Client: The target is chemotaxis protein CheE from Alphaproteobacteria, and the binder is a 90-residue minibinder.
Target sequence: MSEARVYTVRNRISEALLSRDGPTADRLVSDADAQVAGLATRIGAFVTERVAILTAFAEQPEEALFGGCRTIAEPAMNIAEVAEAAGLDAVGAVARGICVMIDGLISQGIWHTDALRLHLRALTLVHDQAGQPAALTIVEELRTLRRSLGFTE
Starting binder, the first reference: MSDERREELEERFKEIEERIEEVKEKLEMYARREERRERRGEDDEDDDEIERKLRYLKQELIELYMQRAAVRLEMVEHEMDAEEEEDEDD
All effects discussed here, structures and outcomes alike, are what a structure prediction model expects, not measurements, and real binding may differ.
First mutation: L73M, in the binder's helix 2. Does this variant gain or lose affinity compared with the reference?

Consultant: It is predicted to gain affinity, so M73 is carried into the reference. The original L73 sits against A122, L125 and I138 of the target. M73 keeps all three and also reaches target L118 and R121. Methionine is nonpolar like leucine but longer and more flexible, which probably helps it cover more of this greasy patch. Nearby, the binder's R72 also comes to rest against target E141.

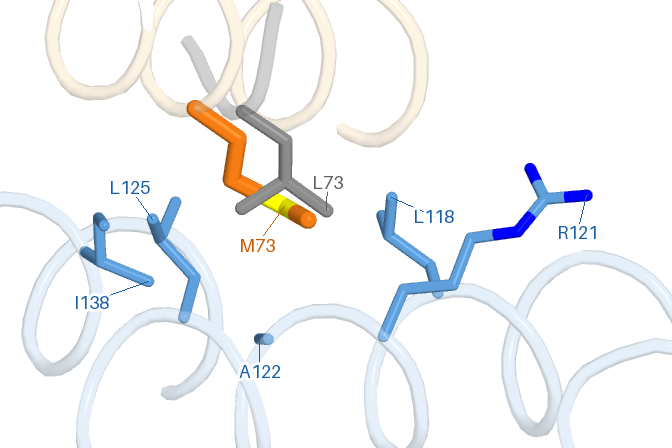
Close-up of L73M, with the old side chain in gray, the new one in orange and target residues L118, R121, A122, L125 and I138 in blue. Each close-up shows one of several predicted models, with close polar atoms joined by dashes; the text counts only contacts that most of the models share.

Client: Next, three mutations together in helix 2: I62S, A69I and A70T. Choose one label: beneficial, detrimental or neutral.

Consultant: Beneficial, by prediction, and all three join M73 in the reference. I62 lies against target S148 and L149. S62 stays close to L149 and forms hydrogen bonds with S148, to both its side chain and its backbone, so a small polar residue replaces a greasy one beside a serine. At 69, alanine makes only faint contact with target L118, E141 and L142, while I69 rests firmly on all three and on L145. T70 merely grazes L118, as A70 did. There are costs: M73 gives up L118 and I138, and V76 gives up A134. The larger nonpolar surface at 69 is a likely contributor, but the three mutations arrive together, so none can take the credit alone.

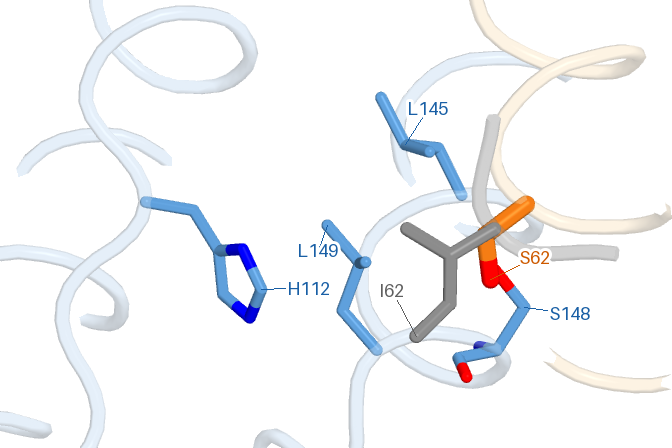
Close-up of I62S, with target residues H112, L145, S148 and L149.

Client: Now E77M, further along helix 2. Would you be able to tell me whether it damages the interface between this binder and the target?

Consultant: No, binding likely holds at about the same level, and the reference keeps E77. In the reference, E77 only brushes target L125. M77 settles against that leucine more fully, as expected when a nonpolar side chain replaces a charged one. The extra contact doesn't translate into a better prediction, and the contacts don't say why.

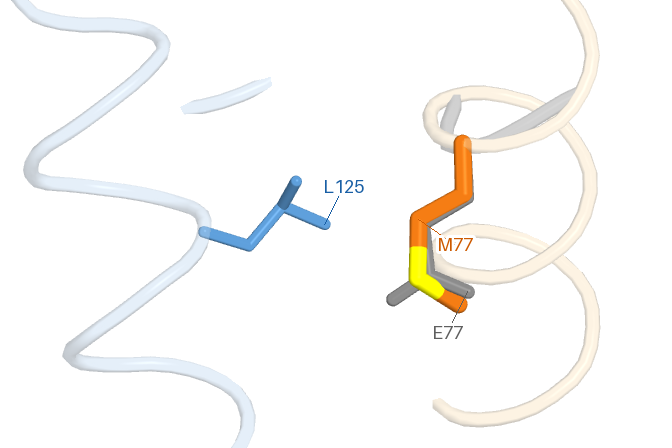
Close-up of E77M, with target residue L125.

Client: Take I69K, at one of the positions changed earlier. Does the variant gain or lose affinity compared with the reference?

Consultant: It is predicted to lose affinity, and by a large margin, so I69 stays. In the reference, I69 nestles among target L118, E141, L142 and L145. With K69 the model no longer places the binder reliably, so there are no new contacts to read. Three of those four neighbors are leucines, and a charged lysine probably pays a high price for being buried among them. Target E141 is close by and oppositely charged, but that evidently doesn't rescue the variant. This is a single mutation, so the loss belongs to position 69.

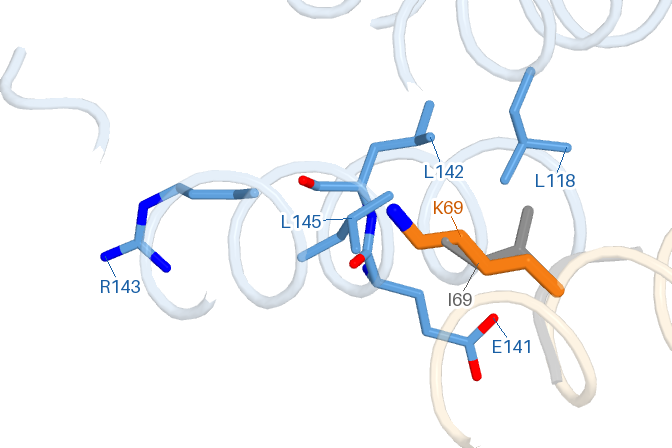
Close-up of I69K, laid onto the reference's pose, with target residues L118, E141, L142, R143 and L145.

Client: One turn of the helix before I69 is R68. Choose one label for R68L: beneficial, detrimental or neutral.

Consultant: Neutral, by prediction, and R68 remains in the reference. R68 lies along target E141 and forms a salt bridge with it. L68 can't carry that charge pairing and keeps only a slight touch on E141. Since the predicted binding holds anyway, this salt bridge looks dispensable in the model, perhaps because the rest of the interface carries the load.

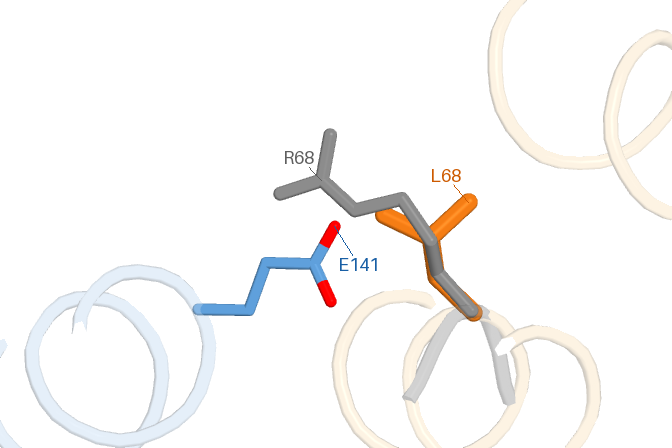
Close-up of R68L, with target residue E141.

Client: Another set of three: E7R in helix 1, with R72H and D81E in helix 2. Does it damage the interface between binder and target?

Consultant: No, binding likely holds, and the reference is unchanged. Residues 7 and 81 have no steady contact with the target before or after. The change at the interface is at 72: R72 rests on target T137, I138 and E141 and has a salt bridge with E141. H72 keeps all three neighbors and replaces the salt bridge with a hydrogen bond to E141. That retained polar link may be why the swap is tolerated. R68 also loses its packing against E141, without visible harm overall.

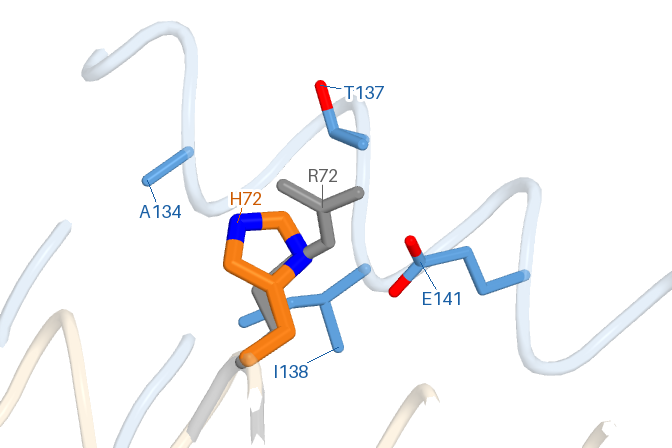
Close-up of R72H, with target residues A134, T137, I138 and E141.

Client: R19K is in helix 1. Does this variant gain or lose affinity compared with the reference?

Consultant: Neither; affinity is predicted to be conserved, and R19 stays. Neither arginine nor lysine has a steady contact with the target here. The mutation also keeps the positive charge, so little reason exists for the interface to notice it.

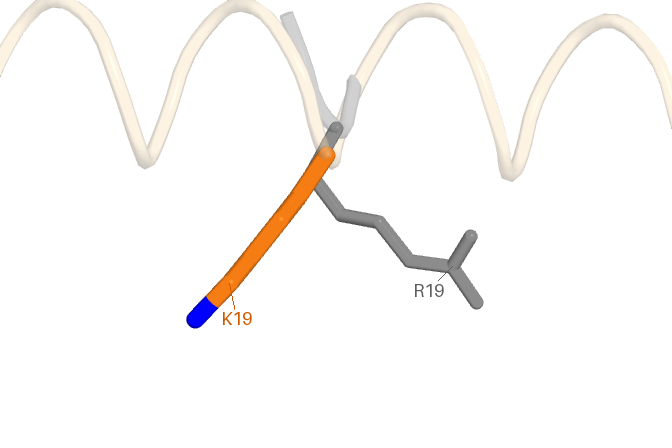
Close-up of R19K, with no target residue near enough to be drawn.

Client: R72H comes up again, this time with R33L in helix 1 and H78L in helix 2. Beneficial, detrimental or neutral?

Consultant: Neutral, by prediction, so the reference carries on as before. Positions 33 and 78 are without steady target contact in either version. H72 again trades the salt bridge with target E141 for a hydrogen bond. It stays against T137 and E141 but this time lets go of I138. In two different sets, then, histidine at 72 comes with no predicted loss, which suggests that a full salt bridge isn't required there.

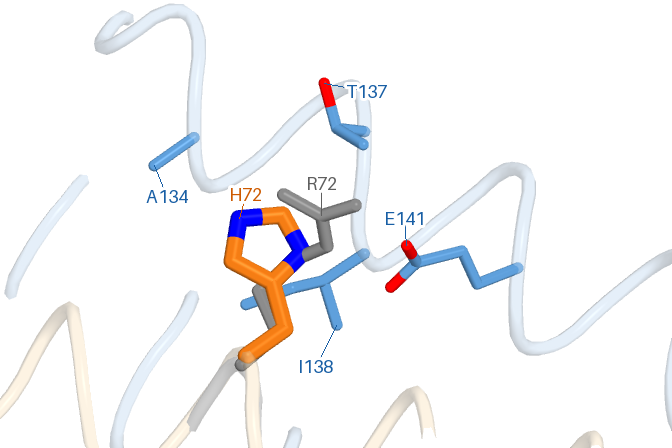
Close-up of R72H, with target residues A134, T137, I138 and E141.

Client: K58M sits near the start of helix 2. Would you say it damages the interface?

Consultant: No, binding likely holds, and K58 is retained. K58 has no steady contact with the target, and M58 gains only a glancing one with target S148. A touch that light at the edge of the interface probably adds too little to matter.

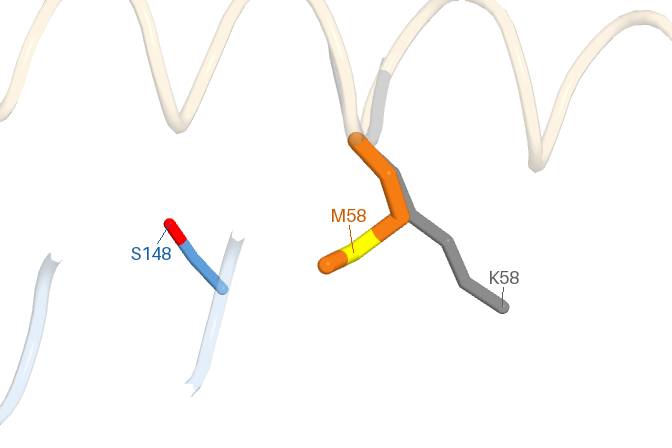
Close-up of K58M, with target residue S148.

Client: Next come S62A, M66K and M80R, all in helix 2. Does this triple variant gain or lose affinity compared with the reference?

Consultant: Neither; predicted affinity stays about the same, and the reference keeps S62, M66 and M80. All three positions touch the target, and all three change. A62 still meets target L149 but loses both hydrogen bonds to S148. K66 holds on to L118 and L145 but drops D114 and A115, which M66 also covers. R80 gives up the packing of M80 against Q129 and forms a salt bridge with D128, a sensible pairing of opposite charges. Gains and losses may offset one another, but the set can't show what each mutation does alone.

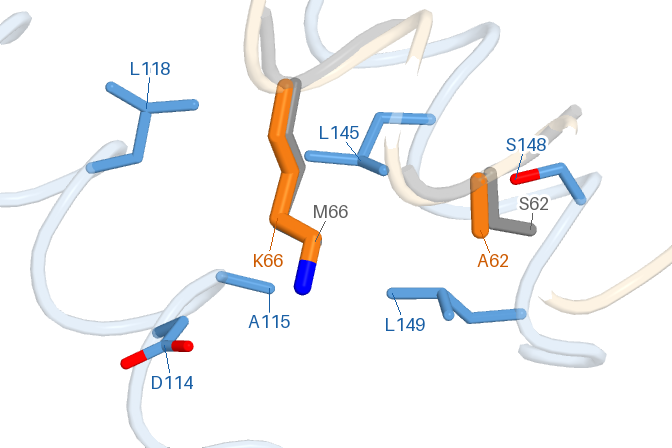
Close-up of M66K and S62A, with target residues D114, A115, L118, L145, S148 and L149.

Client: Back to position 73, now with M73D. Choose one label: beneficial, detrimental or neutral.

Consultant: Detrimental, by prediction, and strongly so; M73 stays. M73 sits against target R121, A122 and L125. With D73 the model loses any dependable placement of the binder. Aspartate is short and negatively charged, so it probably can't replace methionine's nonpolar contact with A122 and L125. The neighboring target R121 has the opposite charge, yet that isn't enough to compensate. As a single mutation, this points directly to position 73.

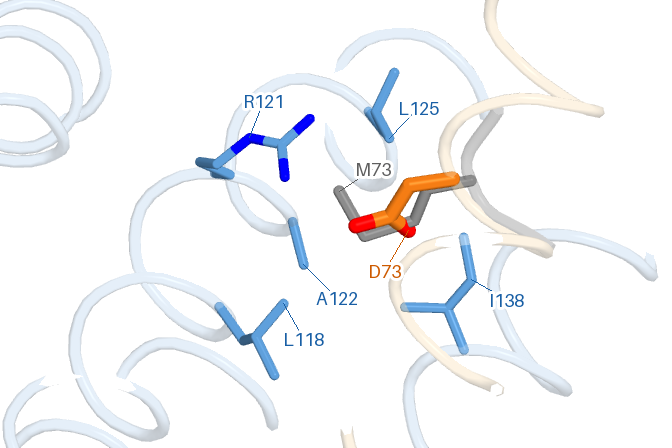
Close-up of M73D, with target residues L118, R121, A122, L125 and I138.

Client: Three more in helix 2: S62G, I69F and R72N. Does this combination damage the interface between binder and target?

Consultant: Yes, binding likely suffers badly, and the reference stands. The model finds no trustworthy arrangement for this variant, so only the lost contacts can be described. S62 has its hydrogen bonds to target S148 and its contact with L149; I69 has L118, E141, L142 and L145; R72 has T137, I138 and its salt bridge with E141. Phenylalanine is nonpolar like isoleucine but bulkier and aromatic, so a poor fit at 69 is possible. The loss could equally come from G62, N72 or the combination, and nothing here separates them.

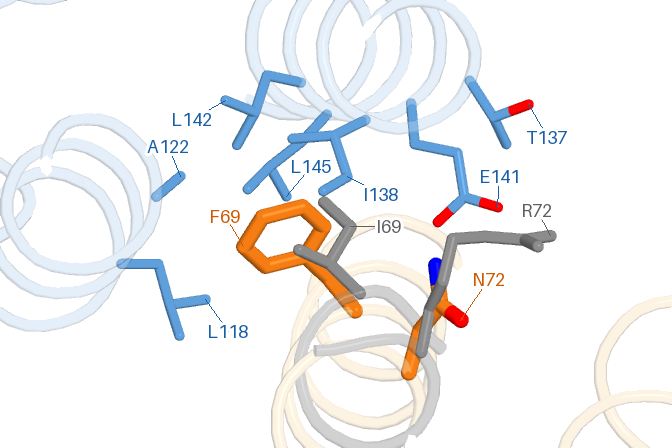
Close-up of I69F and R72N, with target residues L118, A122, T137, I138, E141, L142 and L145.

Client: Q59E, near the start of helix 2. Does the variant gain or lose affinity compared with the reference?

Consultant: Neither; affinity is predicted to be conserved, and Q59 remains. The mutation adds a negative charge, but residue 59 has no steady contact with the target in either form, so the new charge probably has little to act on.

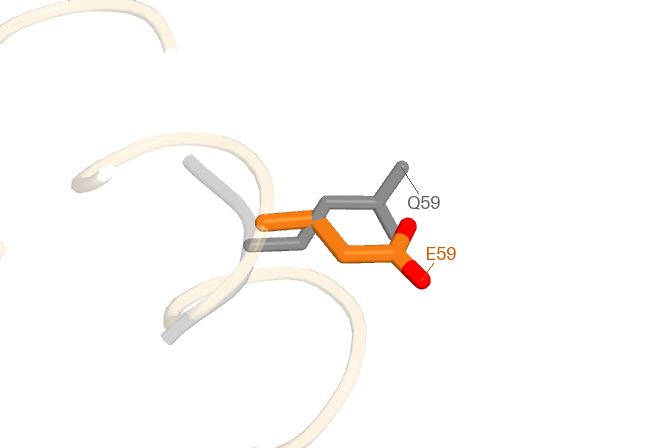
Close-up of Q59E, with no target residue near enough to be drawn.

Client: And E85D, towards the binder's C-terminal end? Beneficial, detrimental or neutral?

Consultant: Neutral, by prediction, with E85 kept. Aspartate is one carbon shorter than glutamate and has the same charge. Neither makes steady contact with the target, so there is no interaction for the shorter side chain to disturb.

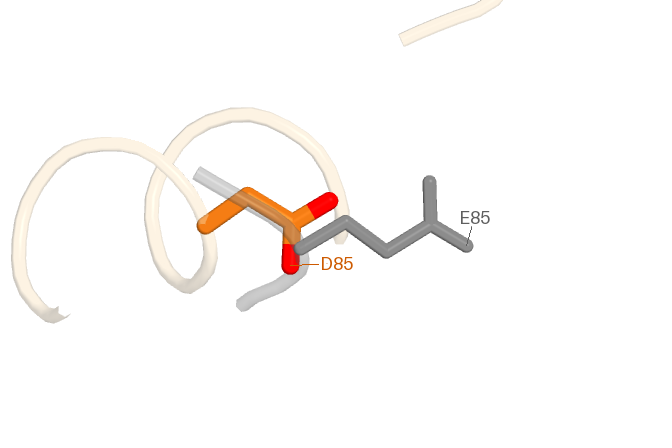
Close-up of E85D, with no target residue near enough to be drawn.

Client: Now K24R and R39A in helix 1, together with R68Q in helix 2. Would this set damage the interface?

Consultant: No, binding likely holds, and the reference doesn't change. Residues 24 and 39 are away from the target before and after. Q68 stays against target E141 but, being uncharged, loses the salt bridge that R68 makes. This agrees with R68L: the model tolerates the loss of that charge pairing.

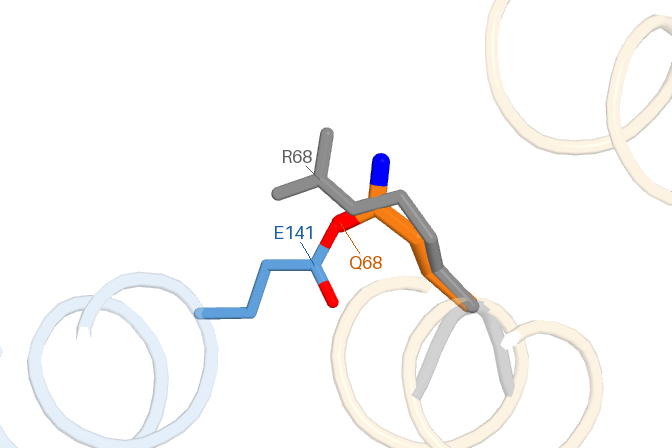
Close-up of R68Q, with target residue E141.

Client: The same position with its charge kept: R68K. Does it gain or lose affinity compared with the reference?

Consultant: Neither; predicted affinity is about the same, and R68 stays. K68 keeps the salt bridge with target E141 but not the broader packing that arginine has against it. Lysine carries the same positive charge, which explains the surviving bridge. Leucine, glutamine and lysine have now all been tolerated here.

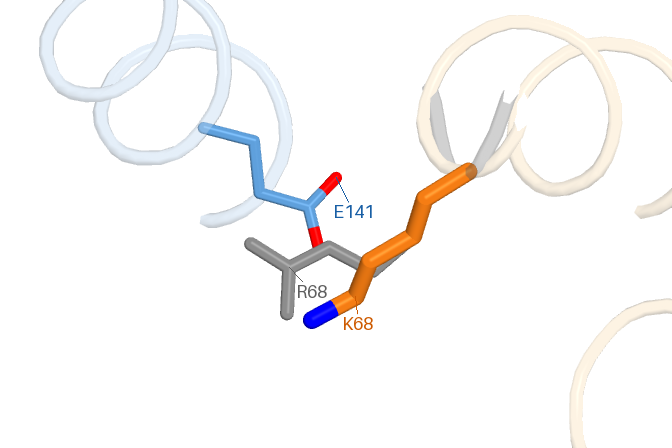
Close-up of R68K, with target residue E141.

Client: One more set in helix 2: Y65A, R68H and I69N. Choose one label: beneficial, detrimental or neutral.

Consultant: Detrimental, by prediction, and by a wide margin, so the reference is kept. The model can't settle on a pose for the binder. In the reference, Y65 covers target T144, L145 and S148, R68 pairs with E141, and I69 sits among L118, E141, L142 and L145. Alanine removes most of tyrosine's surface, and asparagine puts a polar group among leucines; either could plausibly hurt. How much each contributes, or whether H68 matters, can't be told from this set.

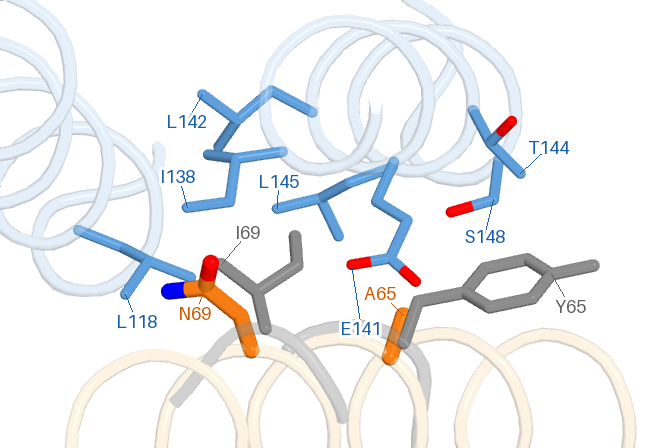
Close-up of I69N and Y65A, laid onto the reference's pose, with target residues L118, I138, E141, L142, T144, L145 and S148.

Client: Which design is the overall best?

Consultant: The reference reached with the second variant. It differs from the starting binder by I62S, A69I, A70T and L73M, and it is predicted to bind better than that start.
Final binder: MSDERREELEERFKEIEERIEEVKEKLEMYARREERRERRGEDDEDDDEIERKLRYLKQELSELYMQRITVRMEMVEHEMDAEEEEDEDD

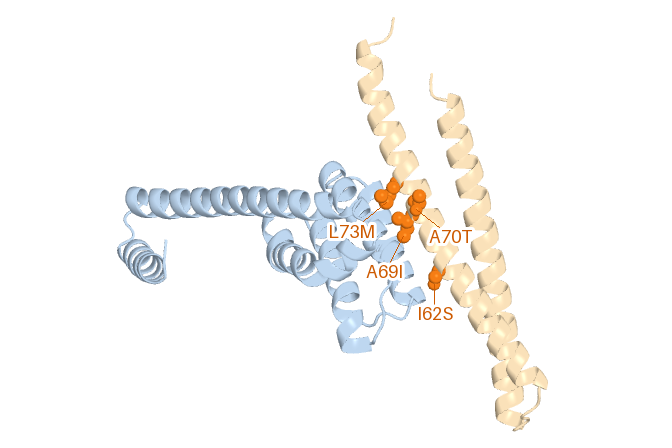
The whole final complex, with the target in pale blue, the binder in pale orange and the side chains that differ from the start as orange spheres.

Client: So what does this target want from a binder?

Consultant: The predictions favor one helix with a nonpolar stripe facing the target's leucine-rich surface. Positions 69 and 73 matter most clearly. Position 69 wants a nonpolar side chain, and isoleucine is the best seen; lysine alone is expected to ruin binding, while phenylalanine and asparagine appear only in sets that fail. Position 73 favors methionine over leucine and rejects aspartate.

Around that stripe, Y65, M66, V76 and M80 add contacts. Y65 is worth keeping, though its loss is tested only in a failing set, and V76 is never varied. Lysine at 66 and arginine at 80 are tolerated together with S62A, so their separate effects are unknown. At 62, serine suits target S148 and alanine is tolerated in that same set; glycine appears only in a failing one.

Facing target E141, positions 68 and 72 are more forgiving. Arginine can form a salt bridge at either, but 68 also accepts lysine, glutamine or leucine, and 72 accepts histidine. Positions without steady target contact, such as 19, 59 and 85, offer little to gain from the swaps tried. Above all, avoid placing a charge at 69 or a negative charge at 73.